# Designing a minibinder for a molybdenum cofactor biosynthesis protein F N-terminal domain-containing protein

The target is the molybdenum cofactor biosynthesis protein F N-terminal domain-containing protein from Crocinitomicaceae.

Target sequence: MKHLLLILPLTLLLLACGQNKTETHTKYPDKLIGMELNYSYSGGNEYVNRFSEEGLTYQFRSGSKPDKWWGPNPYNYMLSDGNEHIISWHEKGNGDFVTLIINLEKKTVIGSALVHGKKVHFQKAKLHYFKKF

Starting binder, 70 residues: MSGEIPSLEENRKAFAAADSILEALRAGDDLEGAFIAAAEFVRRARQRFPDNIEIMVTAEEIIELVKEKQ

In silico complex, binder last:
Amino acid sequence: MKHLLLILPLTLLLLACGQNKTETHTKYPDKLIGMELNYSYSGGNEYVNRFSEEGLTYQFRSGSKPDKWWGPNPYNYMLSDGNEHIISWHEKGNGDFVTLIINLEKKTVIGSALVHGKKVHFQKAKLHYFKKF
Amino acid sequence: MSGEIPSLEENRKAFAAADSILEALRAGDDLEGAFIAAAEFVRRARQRFPDNIEIMVTAEEIIELVKEKQ
């Protein structure tokens, strides 16, 4: 009887996998791979992010080395029911943990970060552009 | 005081100054100069960049490192 369960789940596994996958077919690439975005937080900091198979890279445009690309960092991705692109990653060099909630239609970014293991911060940014790179 | 959001160039200069101060404090070669620059940086950060989370966190790092070196 246990081996019969393996035969029956094959078709159910395909249906479950197919149902889960159909909700990810949007007008944007999966995990935003191949896309670049630029955004500025209300406090004045500006970033450029690029998503690729190798991970997330970014420029800290308001920082001391604005043209330097940092990363790549592996990132986690989720598309919410509210059409929000949710991105999280661990920055290898400084140990910070960052989450972005991106609404491409509203042109907003909400950023959250655990910085130096101490403080969780929330910031709201305006999205300036989103394009292929 | 200023109600303006600091420009991109002002932010870049602030982070460059912070990098220089942190390097000097860690190296320990000219602590008197580094302490003066650190105090001015922290004062300026609070005055000009109070809503810039990255600068304010950096200012706290500089304060902590100054305390350790004294």
């Amino acid at each position: 009887m246990k081996h019969l369960l393996l035969i029956l789940p094959l078709t159910l596994l395909l249906l479950a996998c197919g149902q889960n996958k159909t909700e990810t077919h949007t007008k944007y690439p999966d995990k935003l791979i191949g896309m670049e975005l630029n955004y500025s937080y209300s406090g004045g900091n500006e970033y450029v992010n690029r998503f690729s198979e190798e991970g997330l890279t970014y420029q800290f445009r308001s920082g001391s080395k604005p043209d330097k690309w940092w990363g790549p960092n592996p990132y986690n991705y989720m598309l919410s029911d509210g059409n929000e692109h949710i991105i999280s990653w661990h920055e290898k060099g400084n140990g910070d943990f960052v989450t972005l909630i991106i609404n491409l239609e509203k042109k907003t970014v909400i950023g959250s970060a655990l910085v130096h293991g101490k403080k969780v911060h929330f910031q709201k940014a305006k999205l300036h552009y989103f394009k292929k790179f | 005081m200023s109600g303006e959001i600091p420009s991109l160039e002002e932010n870049r200069k602030a982070f460059a100054a912070a990098d220089s101060i942190l390097e000097a404090l860690r190296a320990g070669d000219d602590l008197e100069g580094a302490f003066i620059a650190a105090a001015e940086f922290v004062r300026r950060a609070r005055q000009r960049f109070p809503d810039n989370i990255e600068i304010m966190v950096t200012a706290e790092e500089i304060i902590e490192l100054v305390k350790e070196k004294q």

Every structure and every binding effect described here was computed from modelled interfaces, and none was measured.

## Helix 1 at the S62 loop, helix 3 at the N45 strand

Problem: The reference is always the best design so far, which at first is the starting binder. What happens when it takes N11A on helix 1 and E54D on helix 3 together?

Solution: This variant is expected to be a much weaker binder, so the reference stays as it is. In the reference, N11 packs against target S62, while E54 hydrogen-bonds to target N45 and Y47 and lies against N45 and F60. With both substitutions, the model no longer settles on a confident interface. Each shortens a side chain, which may cost contact, but the pair can't show which one matters more.

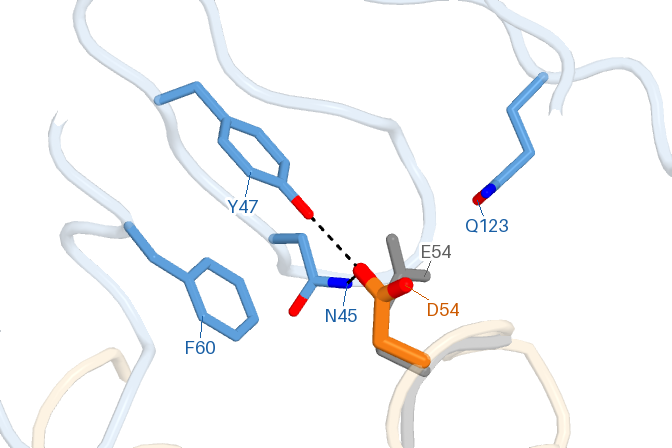
Close-up of E54D, with the old side chain in gray, the new one in orange and target residues N45, Y47, F60 and Q123 in blue. These views use one predicted model apiece and draw its polar contacts as dashes; the text counts only contacts that most of the models share.

Problem: How does the reference respond to F15H on helix 1 combined with E54D on helix 3?

Solution: Predicted binding is reduced, plainly though not drastically. F15 packs on target F60, S62, G63 and S64; H15 keeps only F60 and G63. D54 still hydrogen-bonds to N45 and Y47 and touches N45, but it loses F60. The smaller contact area at both positions probably contributes, though the two effects can't be separated. Neither substitution is kept.

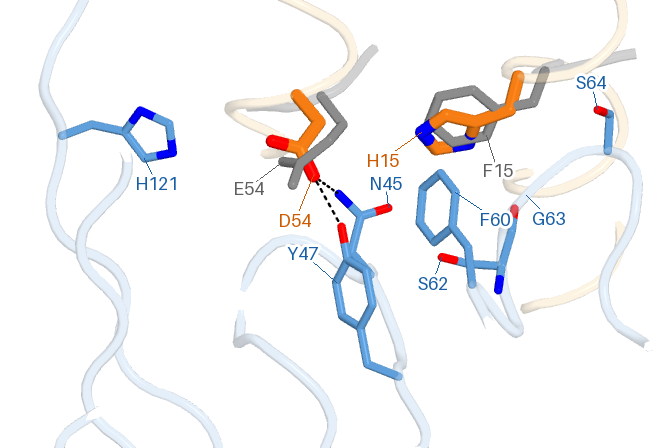
Close-up of F15H and E54D, with target residues N45, Y47, F60, S62, G63, S64 and H121.

Problem: R12 sits on helix 1, facing the target's R61 to P66 loop. What does R12Y do on its own?

Solution: It is expected to be a much weaker binder. The side chain of R12 hydrogen-bonds to the backbone of target R61 and packs on S62, G63 and P66, despite the like charge of R61 nearby. The binder's backbone at this position also bonds to the backbone of S62. With Y12, no reliable placement emerges. A likely reason is that tyrosine lacks arginine's several hydrogen-bonding groups. R12 stays in the reference.

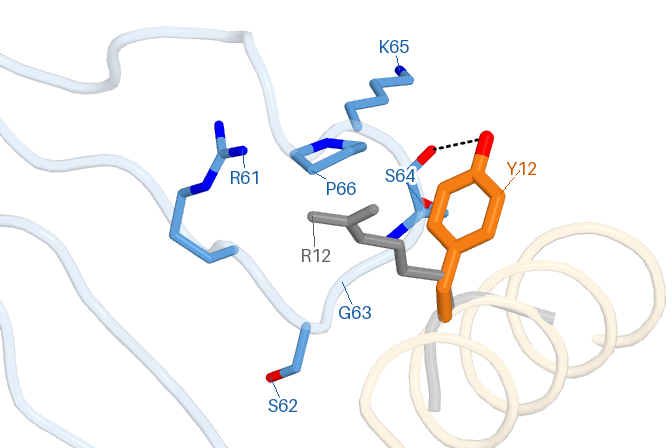
Close-up of R12Y, with target residues R61, S62, G63, S64, K65 and P66.

Problem: What if F15H is paired instead with D51L, a substitution in the loop before helix 3?

Solution: Predicted binding is reduced by a large margin, and the reference is unchanged. F15 has its broad packing on F60, S62, G63 and S64 to lose, whereas D51 makes only a marginal contact with target G43. The variant gives no dependable interface from which to read new contacts. Leucine swaps a charged loop residue for a greasy one, which may be unfavorable, but the result can't be assigned to either substitution.

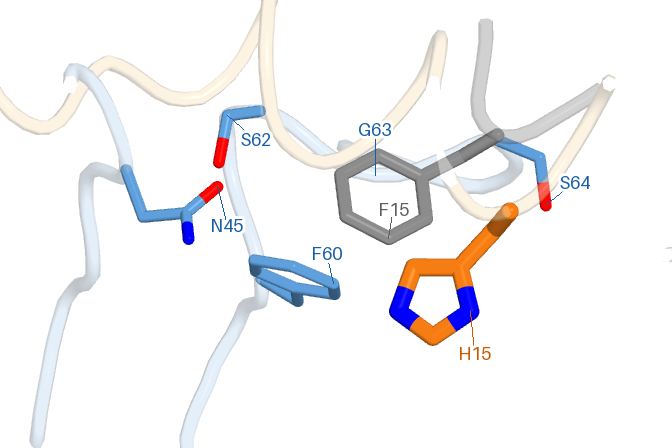
Close-up of F15H, with the variant laid onto the earlier design's pose and target residues N45, F60, S62, G63 and S64.

## Helix 3 and its loop, from H121 to K118

Problem: N11A returns, this time with I53Q at the start of helix 3. Does the new pairing behave differently?

Solution: Yes, this variant is expected to be a stronger binder than the reference. Both substitutions are carried forward, so the reference now has A11 and Q53. The contacts don't explain the gain: A11 has only a faint contact with target S62, and Q53 keeps H121 but gives up the packing on Q123 that I53 had. One possible reason is that a polar side chain is more at home than isoleucine beside H121 and Q123. The share owed to N11A remains unknown.

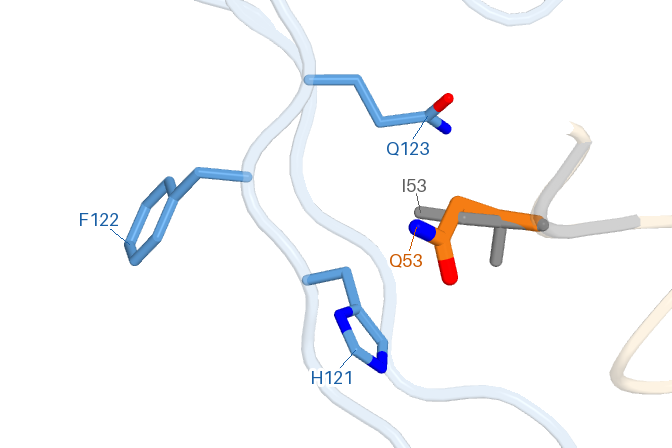
Close-up of I53Q, with target residues H121, F122 and Q123.

Problem: Two glutamates on helix 3 are shortened at once, by E54D and E61D. How does the updated reference take it?

Solution: Predicted binding is improved, and both aspartates join the reference. E54 was hydrogen-bonded to target Y47 and packed on N45; D54 bonds to both N45 and Y47 and packs on N45 and F60. E61 had little more than a glancing contact with H116, while D61 hydrogen-bonds to H116 and forms a salt bridge with K118. Nearby, N52 trades its hydrogen bond to N45 for packing on the same residue. The added polar and charged contacts probably help, but the two substitutions share the credit.

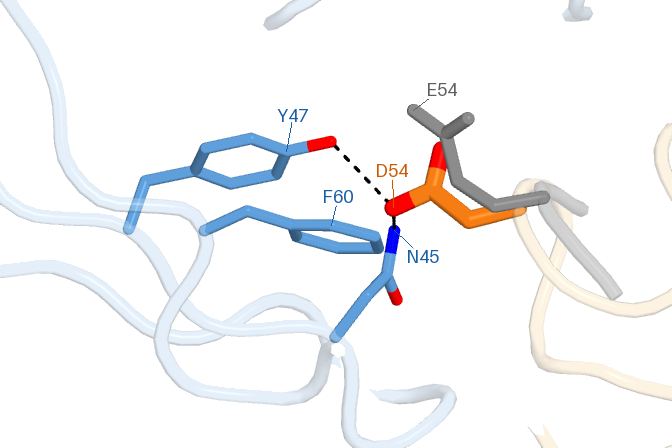
Close-up of E54D, with target residues N45, Y47 and F60.

Problem: What follows from N52D in the loop and E64D farther along helix 3?

Solution: The variant is expected to be a much weaker binder, and the reference keeps N52 and E64. Before the change, N52 packs on target N45 and E64 forms a salt bridge with K118. Afterward, the modelled complex is too uncertain to give contacts. N52D replaces a neutral amide with a charge, and E64D shortens an acid that reaches a lysine; either could hurt, and nothing here tells them apart.

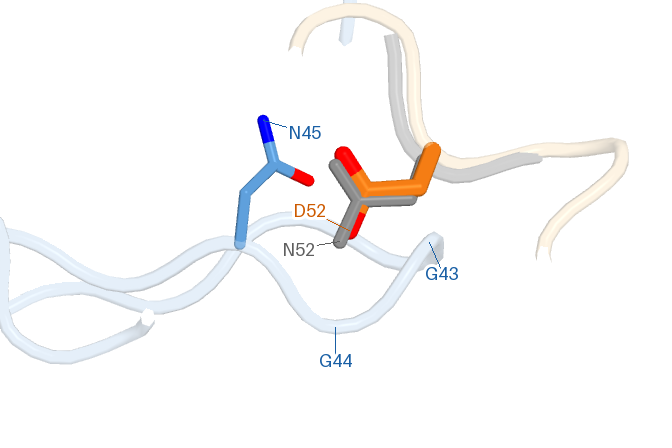
Close-up of N52D, with the variant laid onto the earlier design's pose and target residues G43, G44 and N45.

Problem: A16 is a small residue on helix 1, near target S64. Can it be enlarged by A16Q?

Solution: Predicted binding is far lower, so alanine remains. A16 makes only a slight contact with S64, which means that little direct contact is at stake. Even so, Q16 leaves the model without a convincing interface. Glutamine is much larger than alanine, and the likeliest explanation is that the extra bulk is poorly tolerated near this loop.

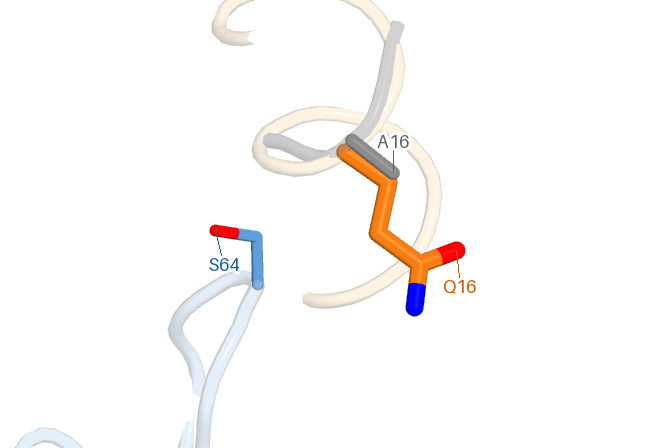
Close-up of A16Q, with target residue S64.

## Both helices and the loop between G43 and P66

Problem: L8V trims a side chain near the start of helix 1, and D54S removes an acid from helix 3. What is the combined effect?

Solution: This is expected to be a much weaker binder. L8 packs on target E46 and S62, and D54 holds N45, Y47 and F60. In the variant the binder takes up a different pose: V8 has no lasting contact with the target, and S54 hydrogen-bonds to D96 instead. The smaller valine and the uncharged serine may both loosen the original arrangement. The reference retains L8 and D54.

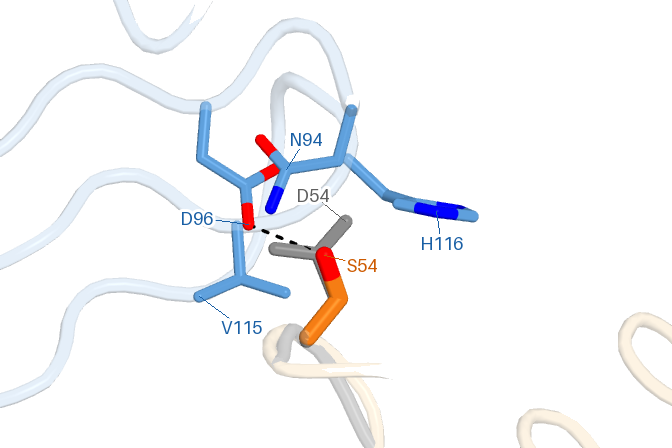
Close-up of D54S, with the old binder laid onto the new pose and target residues N94, D96, V115 and H116.

Problem: How well does the interface tolerate R12L on helix 1 together with D54A on helix 3?

Solution: Badly, by prediction: binding is reduced by a large margin. R12 supplies the side-chain hydrogen bond to the backbone of target R61 and packs on S62, G63 and P66; D54 supplies hydrogen bonds to N45 and Y47. Neither leucine nor alanine has a polar side chain to make such bonds, which probably accounts for much of the loss. No confident complex results, the two effects stay entangled, and the reference does not change.

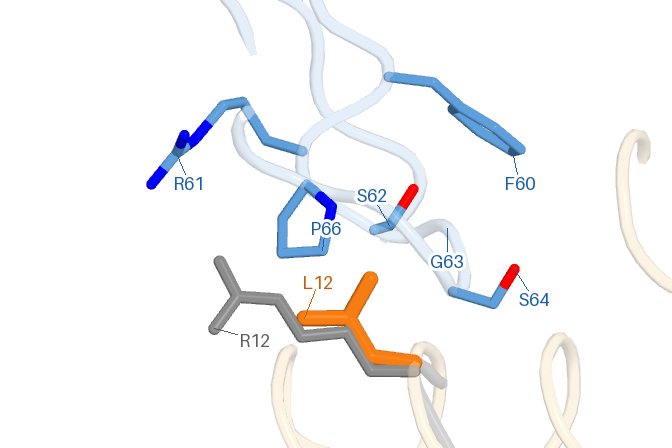
Close-up of R12L, with the variant laid onto the earlier design's pose and target residues F60, R61, S62, G63, S64 and P66.

Problem: N52 lies in the loop leading into helix 3. What does N52P do alone?

Solution: It makes the variant a much weaker binder, according to the prediction. N52 packs on target N45, and once proline replaces it the model can't place the binder with confidence. Because this is a single substitution, the loss belongs to position 52. Proline lacks asparagine's polar amide side chain, a plausible reason for the poor fit beside N45. N52 stays.

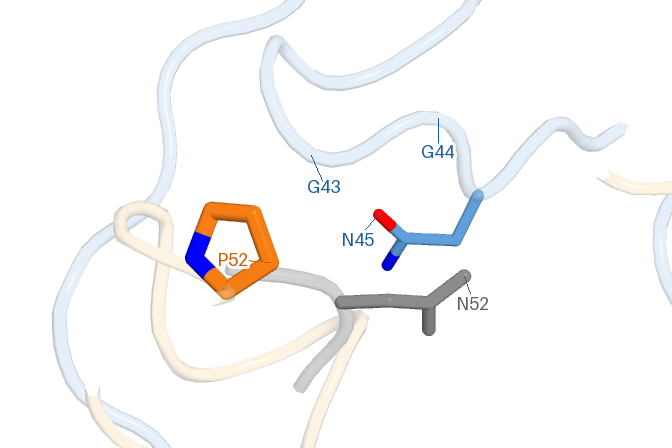
Close-up of N52P, with the variant laid onto the earlier design's pose and target residues G43, G44 and N45.

Problem: Now leucine enters on both helices, through F15L and D54L. Does the reference gain from it?

Solution: No; predicted binding is sharply reduced. F15 packs on target F60, S62, G63 and S64, and D54 hydrogen-bonds to N45 and Y47 while touching N45 and F60. The variant yields no interface solid enough to compare. L54 is hydrophobic where an acid had polar partners, and L15 has no aromatic ring, so both are plausible sources of the loss. F15 and D54 remain.

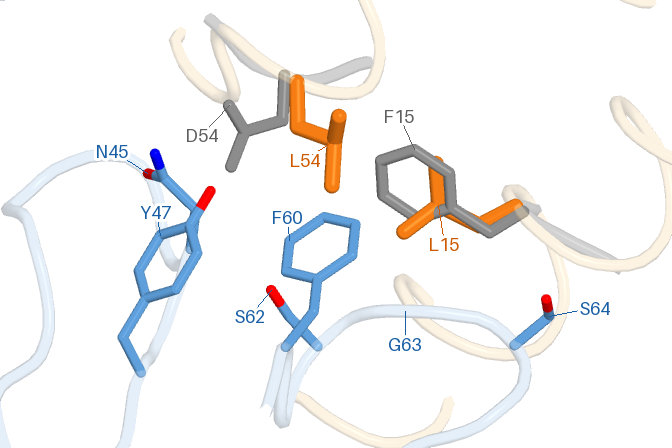
Close-up of D54L and F15L, with the variant laid onto the earlier design's pose and target residues N45, Y47, F60, S62, G63 and S64.

## Helix 1 beside F60, with its partners on helix 3

Problem: What does F15H do by itself, now that the reference carries A11, Q53, D54 and D61?

Solution: Predicted binding is improved, and H15 enters the reference. F15 packs on target F60, S62, G63 and S64; H15 keeps all of these except S62. Histidine is still aromatic, which suits F60, and it is more polar than phenylalanine, which may suit the serine-containing loop. The same substitution did not help in the two earlier pairings, so its value seems to depend on the rest of the design.

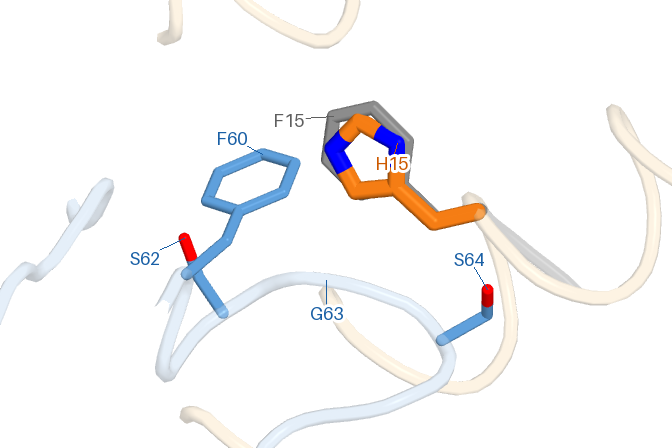
Close-up of F15H, with target residues F60, S62, G63 and S64.

Problem: L8H on helix 1 is joined by D61N on helix 3. Where does that leave the binder?

Solution: It is expected to bind much more weakly. L8 packs on target E46 and S62, and D61 hydrogen-bonds to H116. In the variant the pose shifts, and neither H8 nor N61 keeps a steady contact with the target. L8H gives up a hydrophobic side chain and D61N gives up a negative charge; either could contribute. L8 and D61 are retained.

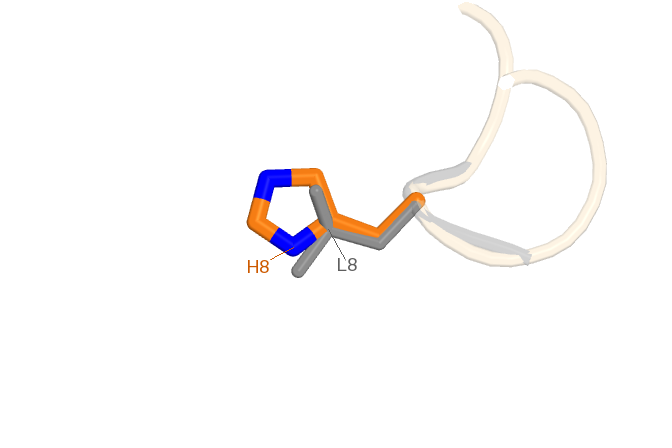
Close-up of L8H, with the old binder laid onto the new pose; no target residue is close enough to be drawn.

Problem: R12K preserves the positive charge on helix 1, while N52M changes the loop. Is the charge enough?

Solution: Apparently not in this pairing, for predicted binding is greatly reduced. R12 bonds to the backbone of target R61 and packs on S62, G63 and P66, and N52 packs on N45. The model finds no secure interface for the variant. Lysine has fewer hydrogen-bonding groups than arginine, and methionine lacks the amide of asparagine. Either change may be to blame, and the reference stands.

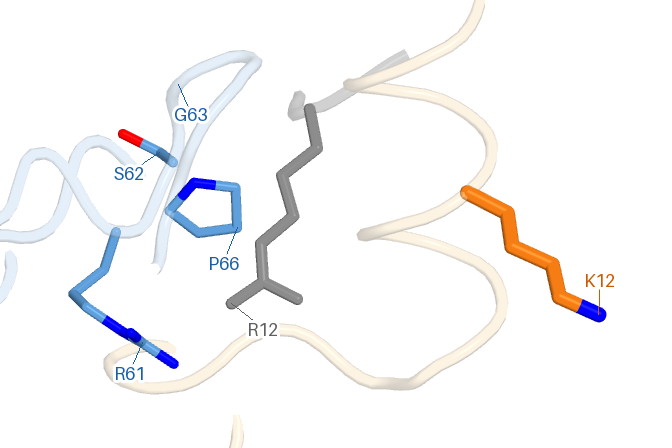
Close-up of R12K, with the variant laid onto the earlier design's pose and target residues R61, S62, G63 and P66.

Problem: Can a flexible hydrophobic side chain take over at position 15, through H15M?

Solution: The variant is expected to be a much weaker binder, so H15 is kept. H15 packs on target F60, G63 and S64, and with M15 that arrangement is no longer predicted with any confidence. As the only substitution, H15M carries the loss itself. Methionine has no aromatic ring to set against F60, which is the likely reason.

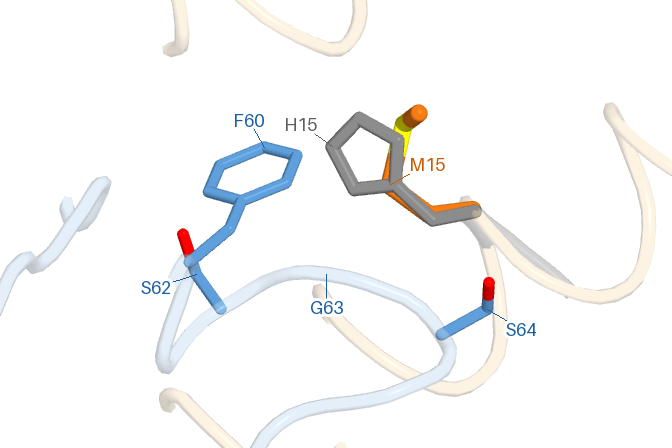
Close-up of H15M, with the variant laid onto the earlier design's pose and target residues F60, S62, G63 and S64.

Problem: Finally, what comes of R12H on helix 1 and D54N on helix 3?

Solution: Predicted binding is again much reduced, and neither substitution is kept. R12 makes its hydrogen bond to the backbone of target R61 and its packing on S62, G63 and P66, while D54 bonds to N45 and Y47. The variant has no interface that can be trusted. Histidine offers fewer hydrogen-bonding groups than arginine, and asparagine drops the negative charge of aspartate; the losses can't be divided between them.

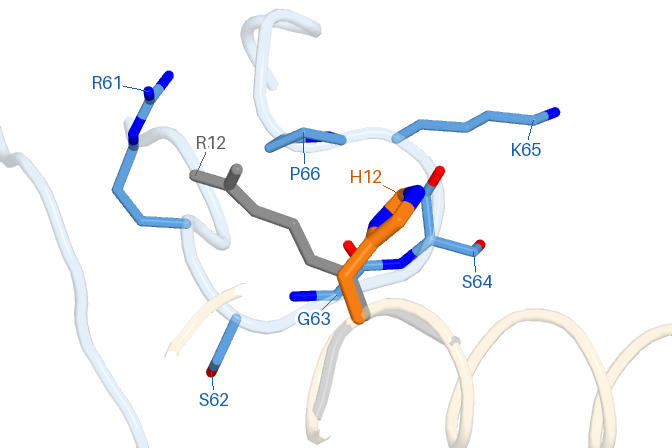
Close-up of R12H, with the variant laid onto the earlier design's pose and target residues R61, S62, G63, S64, K65 and P66.

## The whole interface, from the S62 loop to K118

The best design is the last reference, which carries N11A, F15H, I53Q, E54D and E61D. It is expected to be a much stronger binder than the starting design.

Final binder: MSGEIPSLEEARKAHAAADSILEALRAGDDLEGAFIAAAEFVRRARQRFPDNQDIMVTAEDIIELVKEKQ

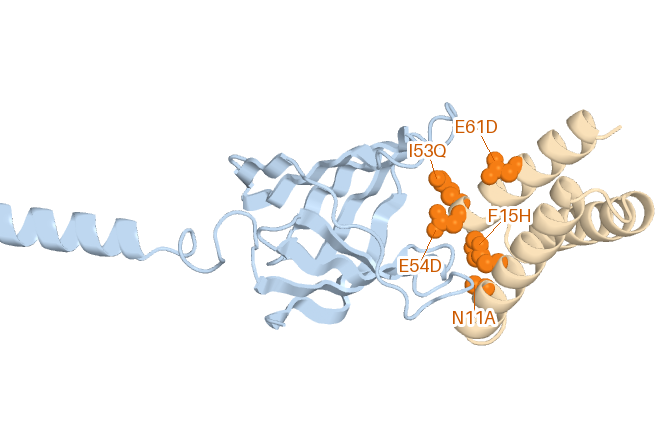
The whole final complex, with the target in pale blue, the binder in pale orange and the side chains that differ from the start as orange spheres.

What does this target want from a binder? On helix 1, the predictions favor arginine at position 12, where it bonds to the backbone of R61 and packs along the loop to P66. Tyrosine fails there alone; leucine, lysine and histidine fail only in pairs, so the case against them is less certain. Position 15 favors an aromatic side chain against F60, with histidine preferred in the later background and methionine clearly disfavored. Position 16 should stay small. Leucine at position 8 looks useful against E46 and S62, though both of its replacements came with a second change.

On helix 3, an acid at position 54 serves N45 and Y47. Aspartate works well in the final design, but the same residue sat in two weaker early variants, and its four later replacements were never tested alone. An acid at position 61 suits H116, and E60 forms a salt bridge with K118 in the final model. Glutamine at position 53 is compatible with this surface, now packing on V120 and Q123. In the loop, asparagine at position 52 is favored beside N45, and proline is best avoided.

The broader lesson is to keep the polar and charged partners in place, avoid bulk near S64, and retest a substitution when its surroundings change: F15H gains only in the later background.